# Reshaping an antibody interface with KhpA

The target was the RNA-binding protein KhpA from Bacillaceae.

Target sequence: MGQTIELVKTLVKALVEHPEEVHVTEQVQEREVRFRLTVHPEDIRHVIGRRGRTIQAIRTVVAAAMASPGMRIHLEVHQREGVEE

Starting antibody Fv, with heavy (HC) and light (LC) chains each numbered sequentially: VH: QVQLLESGGKLVKPGGSLRLSCAASGFTFNSDEMIWIRQAPGKGLEWISYIDPSGDEIIYADSLMGRFTISRDNAKNSLYLQMNSLRTEDTAVYYCARDYLTTNKSGGYGFAYDHWGQGTLVTVSS VL: DIVMTQSPLSLPVTPGEPASISCRSSQSLLDSNGLNYLEWYLQKPGQSPQLLIYLASTRASGVPDRFSGSGSGTDFTLKISRVEAEDAGVYYCMQSLEDTDTFGGGTKVEIK

Structure prediction before any mutation:
């Protein structure tokens, strides 16, 4: 399970132009895991992709790697702080 | 302010050709996906074509593939629709729109045509 | 192609009364992240369409809170809690799940 967050980090860093600004945290609840992705504002589009196709693909791969039936996985995409506030 | 302005609509004969333009301002045009949509008089909205920010990915409605060509010139902040072999059923108001990615403070995101031009009328008639 | 079916086709409404518009898709618009790719647009007489709702229930910037969207999967509803004169026009739902977007046939809201 701890390797799942490293998988998320690896995938996101591969998609962006500013990998040094990628931060990922996870919040685990009863039937849900939320990954909070924070990226450079210029990279938000690269992580999300057209109509969310890229971020949905990331979710699919991460869900398969977790092998936890019934667990919902959510990916939240944020800009680094100071822009969205 | 975000602005989109279509131009080039006019009366043409069946079999003719026409190029529509969409001038964009008030946003970073080369970062946004663009769409053409049309509306025949008294009818509903019909999606026509999509072009990505770089111009490399293009999608057409199946019924229109081969007759219409979408393109963009990011240096001129302009979107184009070249229409060939026009038919009377192509008579419509043609709109350009941007397909805007929105994000919120909760980490959510959405896509929508948040700005549309005012439209340009193409009439195909003998 | 995903077919979008709206009802009713025409909806006369007395000012100050609520209105409800239905939109049904031929297949689910719910993605694996739990998002419903359904939008609502309003085309007022003589104007281009304007965005009202995206992701089924999120109001676009500047849209009054009397407009609300709900539903999931294949069945969606747009509600106007108290219709005002400026709400007259044709309402369209649109799916944005697939690469080629499709609109519903429209619902014309008329103020009596």

All structures and binding effects here were model predictions, so experiments might show something different.

## Loops facing the target's strands and arginines

Trial 1 changed S to N at HC position 106 and N to D at LC position 33. The serine had grazed target E76 and H78, and the asparagine target R59 and I73 to L75. The variant scored below the starting design, which remained the reference, the best design so far. It could not be placed reliably on the target, leaving the cause unclear.

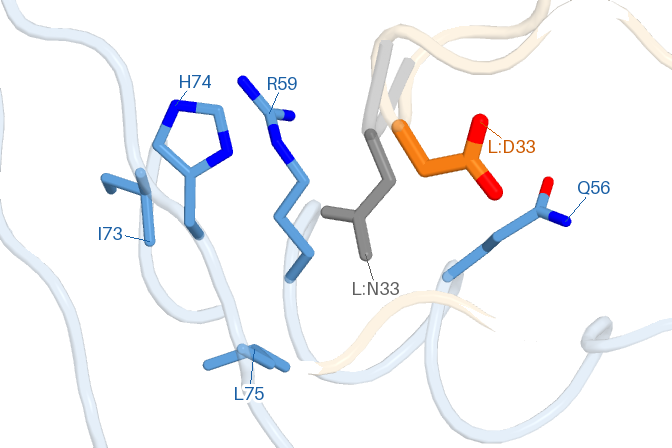
N to D at LC position 33, overlaid on the earlier pose, with the old side chain gray, the new one orange and target residues, including R59 and H74, blue. These views use one predicted model apiece and draw its polar contacts as dashes; some don't hold up in repeat predictions, and the text doesn't count them.

Trial 2 combined S to E at HC position 31, Y to W at HC position 50 and S to E at LC position 32. The serine backbones had hydrogen-bonded to target R45 and R59 respectively, and the tyrosine to target R50. This design scored about level with the reference and was not kept. LC E32 formed a salt bridge with target R59 and HC W50 rested against target R50, but HC E31 found no lasting partner and HC D32 lost its bridge to target R45. Gains and losses may have cancelled.

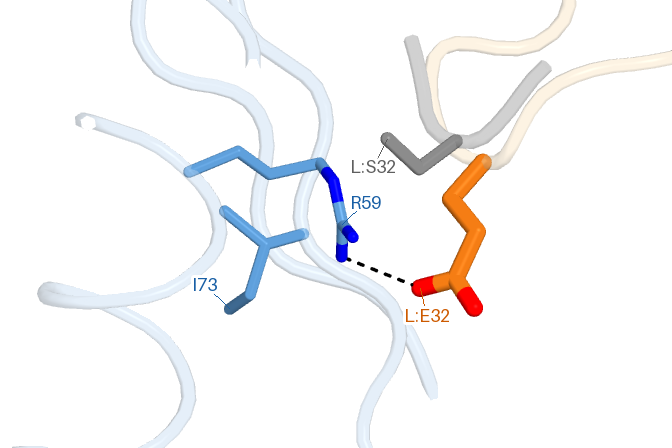
S to E at LC position 32 near target R59 and I73, in the new pose.

Trial 3 changed Y to K at HC position 109, which had packed against target I48 and I55, and S to F at LC position 96, whose backbone had bonded to target R51. It scored far below the reference. No dependable pose emerged, but lysine probably suited the isoleucines poorly, since burying a charge is costly, and phenylalanine may have been too bulky.

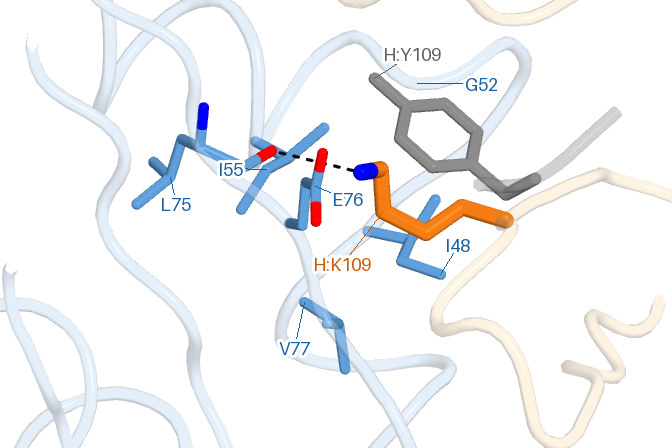
Y to K at HC position 109, with target I48, I55 and V77.

In trial 4, Y to I at HC position 50 accompanied G to I at HC position 107. The tyrosine had contacted target R50, while the glycine shared a backbone hydrogen bond with target V77. The pair scored below the reference. Its placement was uncertain, though a branched side chain could have hindered the close approach that backbone pairing needs.

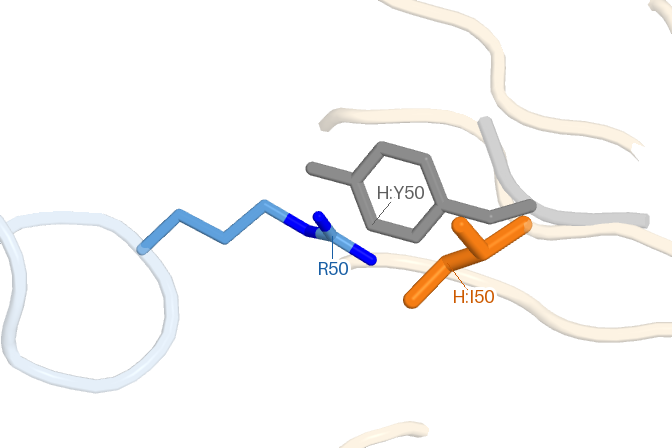
Y to I at HC position 50 beside target R50, overlaid on the earlier pose.

Trial 5 made three mutations: Y to Q at HC position 50, and D to H at both LC positions 31 and 99. HC Y50 had bonded to target R50 and LC D31 to target Q56, while LC D99 formed salt bridges with target R50 and R53. The result scored below the reference. The model settled on no clear pose; removing negative charge opposite an arginine-rich surface was a plausible cause.

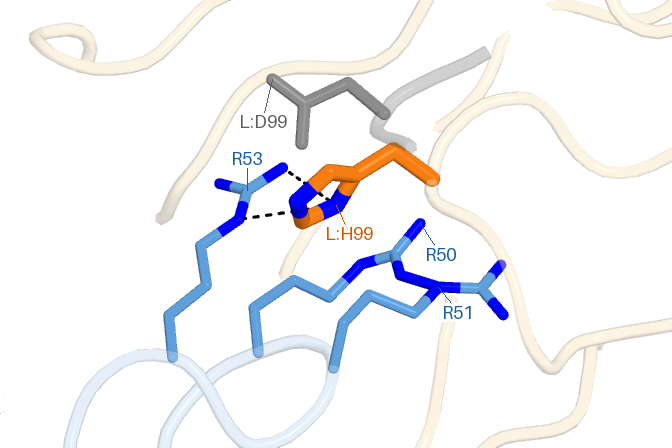
D to H at LC position 99, with target R50, R51 and R53.

## Around target E42, R45 and R50

Trial 6 introduced S to K at HC position 31 and Y to K at HC position 100. The serine backbone had bonded to target R45, and the tyrosine had no consistent contact. The design scored far above the reference and replaced it.

HC K31 formed a salt bridge with target E42, while HC K100 remained without a partner. HC D99 and LC D101 gained bridges to target R50, although the links from HC D32 to target R45 and LC D31 to target Q56 disappeared. Reaching an acidic residue on this largely basic surface may have helped, but neither lysine was tested alone.

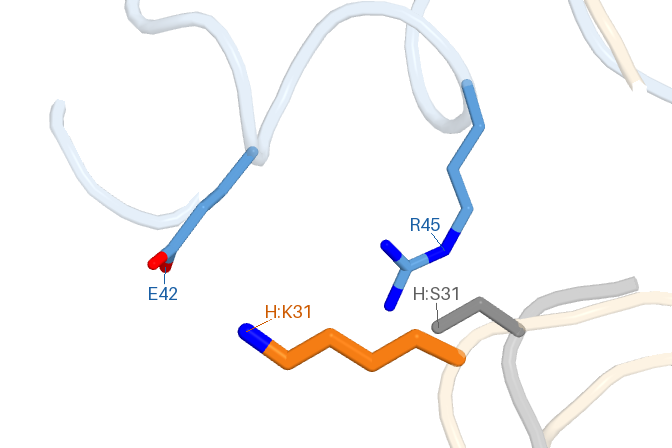
S to K at HC position 31, with target E42 and R45.

With both lysines carried forward, trial 7 changed Y to R at HC position 50, S to D at HC position 106 and L to R at LC position 97. The tyrosine had lain against target R50, the serine had brushed target E76 and H78, and the leucine target R51. The combination scored below the reference. HC R50 sat close to target R51, suggesting charge repulsion, and HC K31 lost its salt bridge.

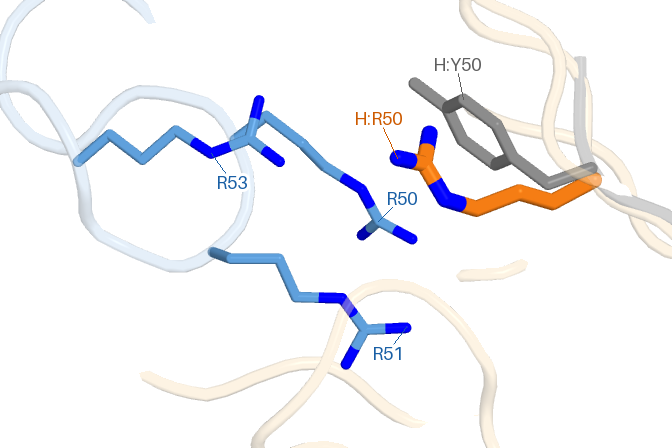
Y to R at HC position 50 near target R50, R51 and R53, in the new pose.

## The strand edge and the contacts at target R53

Trial 8 paired G to L at HC position 107, the backbone partner of target V77, with S to G at LC position 32, which had lightly touched target Q56, R59 and H74. It scored far below the reference. HC L107 no longer held the backbone bond, while LC G32 made only glancing contact. As in trial 4, a large side chain may have disrupted pairing with the strand, though extra flexibility in the LC loop could also have mattered.

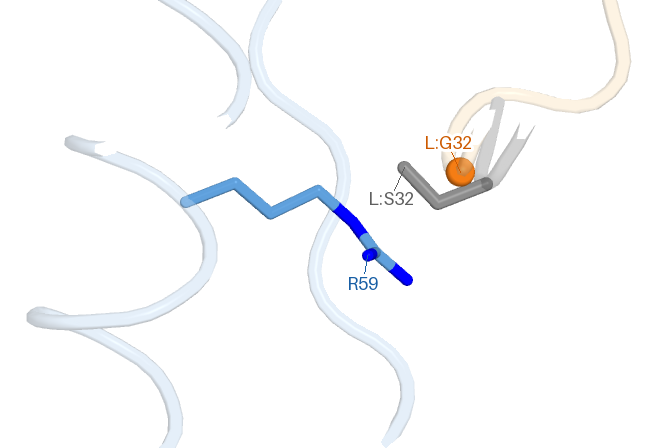
S to G at LC position 32 beside target R59, in the new pose.

Trial 9 changed Y to F at HC position 50, which had packed against target R50, and N to L at LC position 33, which had skimmed target H74 and L75. The score fell far below that of the reference. Both mutations removed hydrogen-bonding groups, but without a trustworthy pose that explanation stayed tentative.

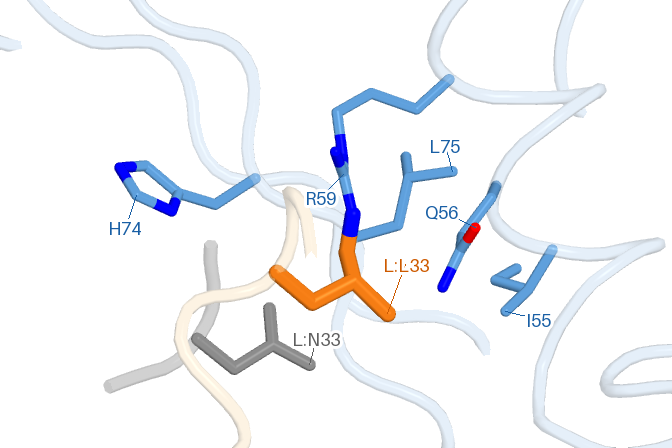
N to L at LC position 33, with target R59, H74 and L75.

Trial 10 tested Y to H at HC position 50, next to target R50, and E to L at HC position 57, which had formed a salt bridge with target R53. This variant scored far below the reference. Its binding geometry was unresolved, but leucine could not supply the lost charge pair, which likely contributed.

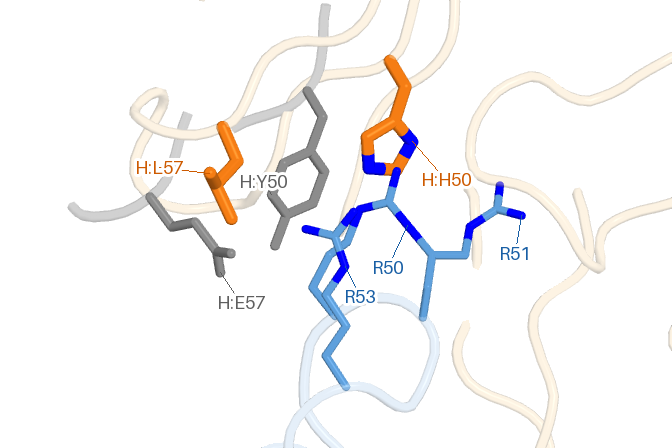
Y to H at HC position 50 and E to L at HC position 57, with target R50, R51 and R53.

## The hydrophobic patch and the neighboring helix

Trial 11 changed E to D at HC position 33 and Y to W at HC position 109. The glutamate had only grazed target R50; the tyrosine had packed against target I48, G52 and I55 and bonded to Q56. Scoring above the reference, this design took its place.

HC D33 formed a salt bridge with target R45, HC W109 covered target I48, I55 and V77, and HC L101 reached target I44. The larger ring may have fitted the hydrophobic patch better, and the shorter acid may have placed its charge better. Their contributions could not be separated.

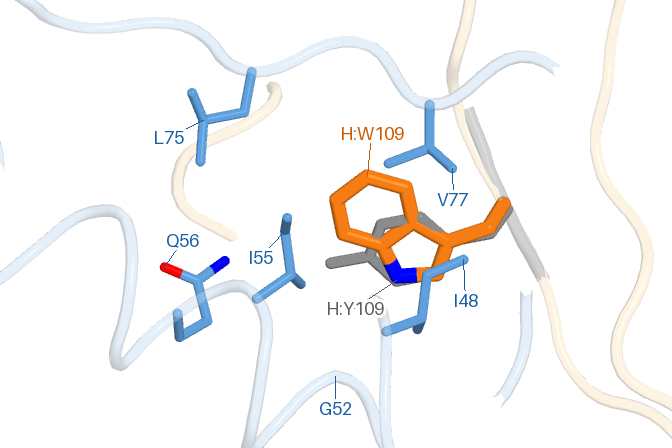
Y to W at HC position 109, with target I48, I55 and V77.

Trial 12 added three LC mutations: S to P at position 32, S to A at position 96 and L to F at position 97. LC S32 had contacted target Q56 and R59, LC S96 had held target R51 through its backbone, and LC L97 had just reached the same arginine. The trio scored above the reference and was carried forward.

LC P32 lay against target Q56 and R59, with a backbone bond to the latter. LC A96 and F97 touched target R51 much as their predecessors had. Elsewhere, HC Y50 gained a hydrogen bond to target R45, and HC W109 one to the backbone of target V77. Proline may have steadied its loop, although no mutation was isolated.

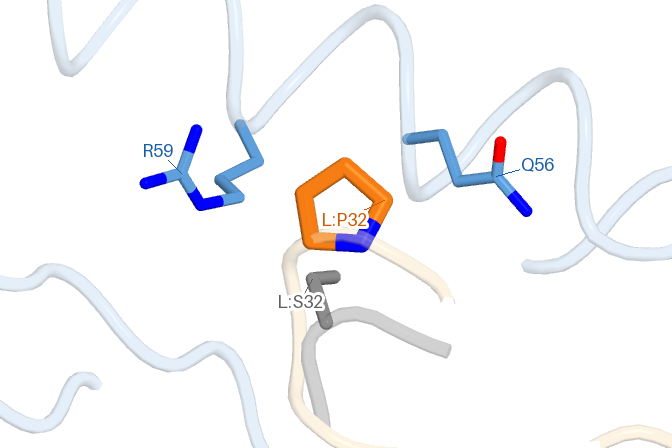
S to P at LC position 32, with target Q56 and R59.

## The surroundings of target R51

Trial 13 changed Y to N at LC position 37, in light contact with target G52 and Q56, and A to P at LC position 96, which had held target R51. It scored below the reference. LC P96 preserved the arginine contacts, but LC N37 lost touch with the target, and the hydrogen bonds just gained by HC Y50 and W109 vanished. The LC tyrosine may have supported neighboring loops.

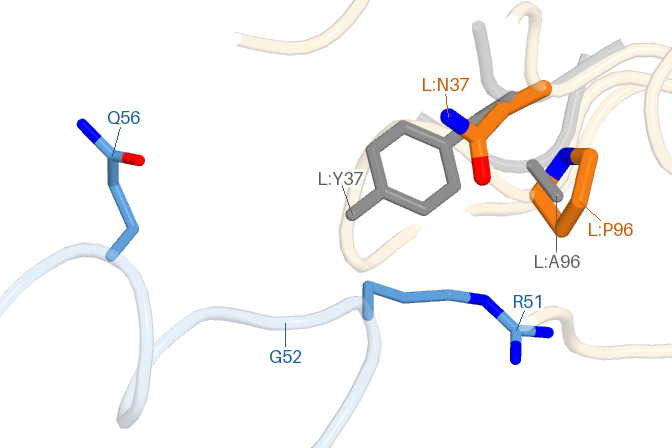
A to P at LC position 96 and Y to N at LC position 37, with target R51, G52 and Q56.

In trial 14, D to K at HC position 33 came with Y to E at HC position 113. The aspartate had bridged target R45 and R50, and the tyrosine had brushed target R51. Together they scored far below the reference. HC K33 made only faint contact with target R50 and R51, and HC E113 had no stable partner. Charge reversal between arginines probably hurt, despite a new bridge from HC E57 to target R50.

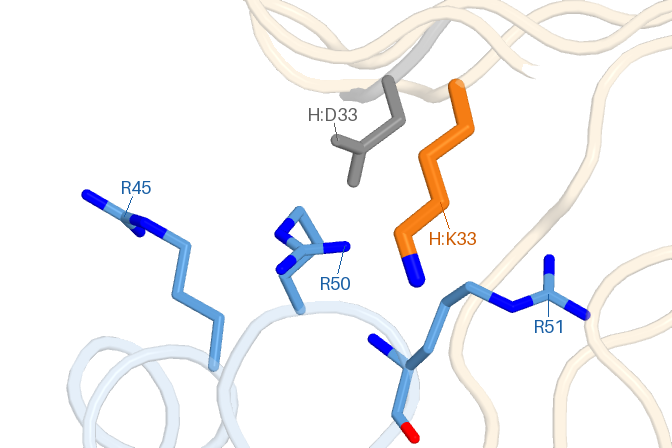
D to K at HC position 33, with target R45, R50 and R51.

Trial 15 altered the LC with D to K at position 31, Y to T at position 37 and F to N at position 97. All had made marginal contacts: the aspartate with target Q56, the tyrosine with target G52 and Q56, and the phenylalanine with target R51. The design scored below the reference. LC K31 bonded to the backbone of target R51, but the other two lost contact, and HC W109 shifted from target I44 and V77 toward R51, G52 and I55. The LC rings may have helped position it.

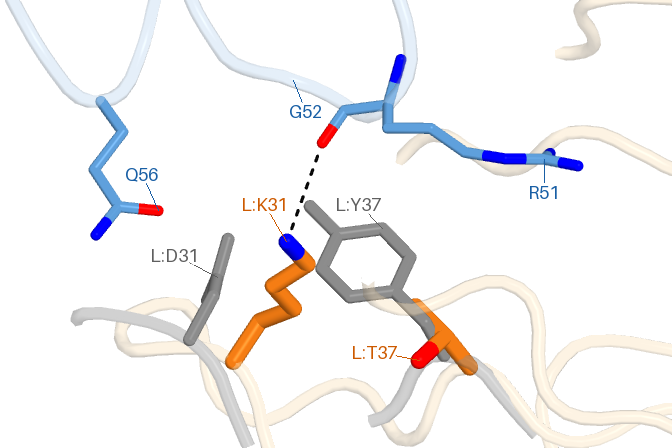
D to K at LC position 31 and Y to T at LC position 37, with target R51, G52 and Q56.

Trial 16 changed K to Q at HC position 100, which had no persistent target contact, and F to E at LC position 97, which had grazed target R51. Its score landed far below that of the reference. Neither new residue engaged the target steadily, yet HC Y50 and W109 lost their hydrogen bonds to target R45 and V77. Direct contacts did not explain so large a drop; an effect on loop shape was possible.

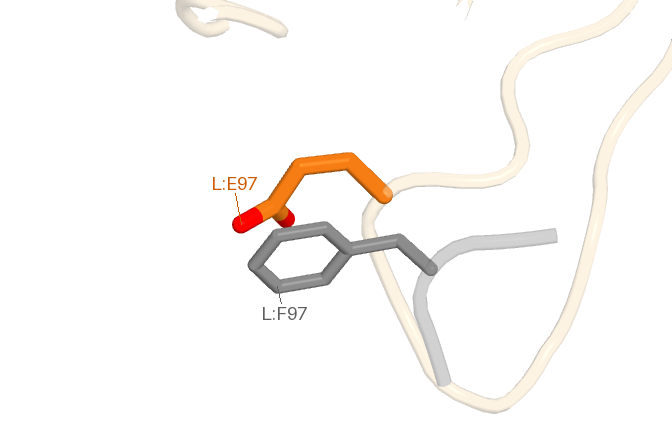
F to E at LC position 97, with no target residue near enough to draw.

## The interface as a whole

The best design came from trial 12 and scored far above the start. It carried the mutations of trials 6, 11 and 12, giving HC K31, D33, K100 and W109, and LC P32, A96 and F97. Its interface was predicted with confidence.

Final sequence: VH: QVQLLESGGKLVKPGGSLRLSCAASGFTFNKDDMIWIRQAPGKGLEWISYIDPSGDEIIYADSLMGRFTISRDNAKNSLYLQMNSLRTEDTAVYYCARDKLTTNKSGGWGFAYDHWGQGTLVTVSS VL: DIVMTQSPLSLPVTPGEPASISCRSSQSLLDPNGLNYLEWYLQKPGQSPQLLIYLASTRASGVPDRFSGSGSGTDFTLKISRVEAEDAGVYYCMQAFEDTDTFGGGTKVEIK

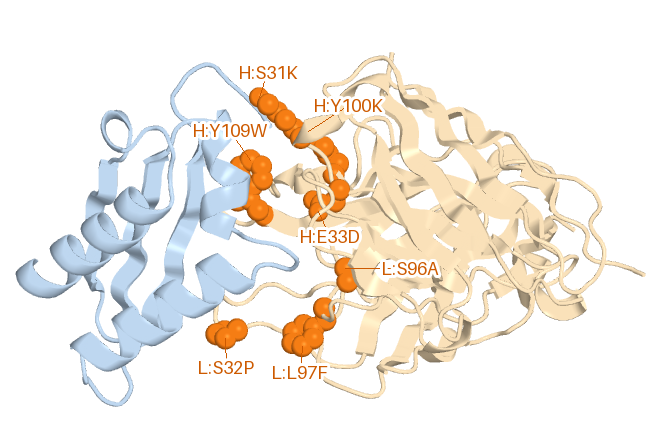
The final complex, with the target pale blue, the binder pale orange and side chains differing from the start as orange spheres.

The predictions favored acids facing the target's arginines: HC D33 at R45 and R50, HC D99 at R50 and R51, LC D101 at R51 and LC D99 at R53. Positive charge fitted at HC K31, opposite target E42. They also favored large hydrophobic side chains, with HC L101 and W109 over target I44 and I48, and HC F111 along target G49 to R51. Glycine at HC position 107 paired with the backbone of target V77, LC P32 met target Q56 and R59, and a small residue at LC position 96 held target R51. Tyrosine remained the preferred choice at HC position 50, where only tryptophan appeared without a drop.

Because mutations always came in groups, the cautions were inferences too. The predictions disfavored removing or reversing acids near the arginines, placing positive charge at HC position 50 or 109, and adding bulk at HC position 107 or LC position 96. They also argued for keeping LC Y37, LC F97 and HC K100, however little these touched the target.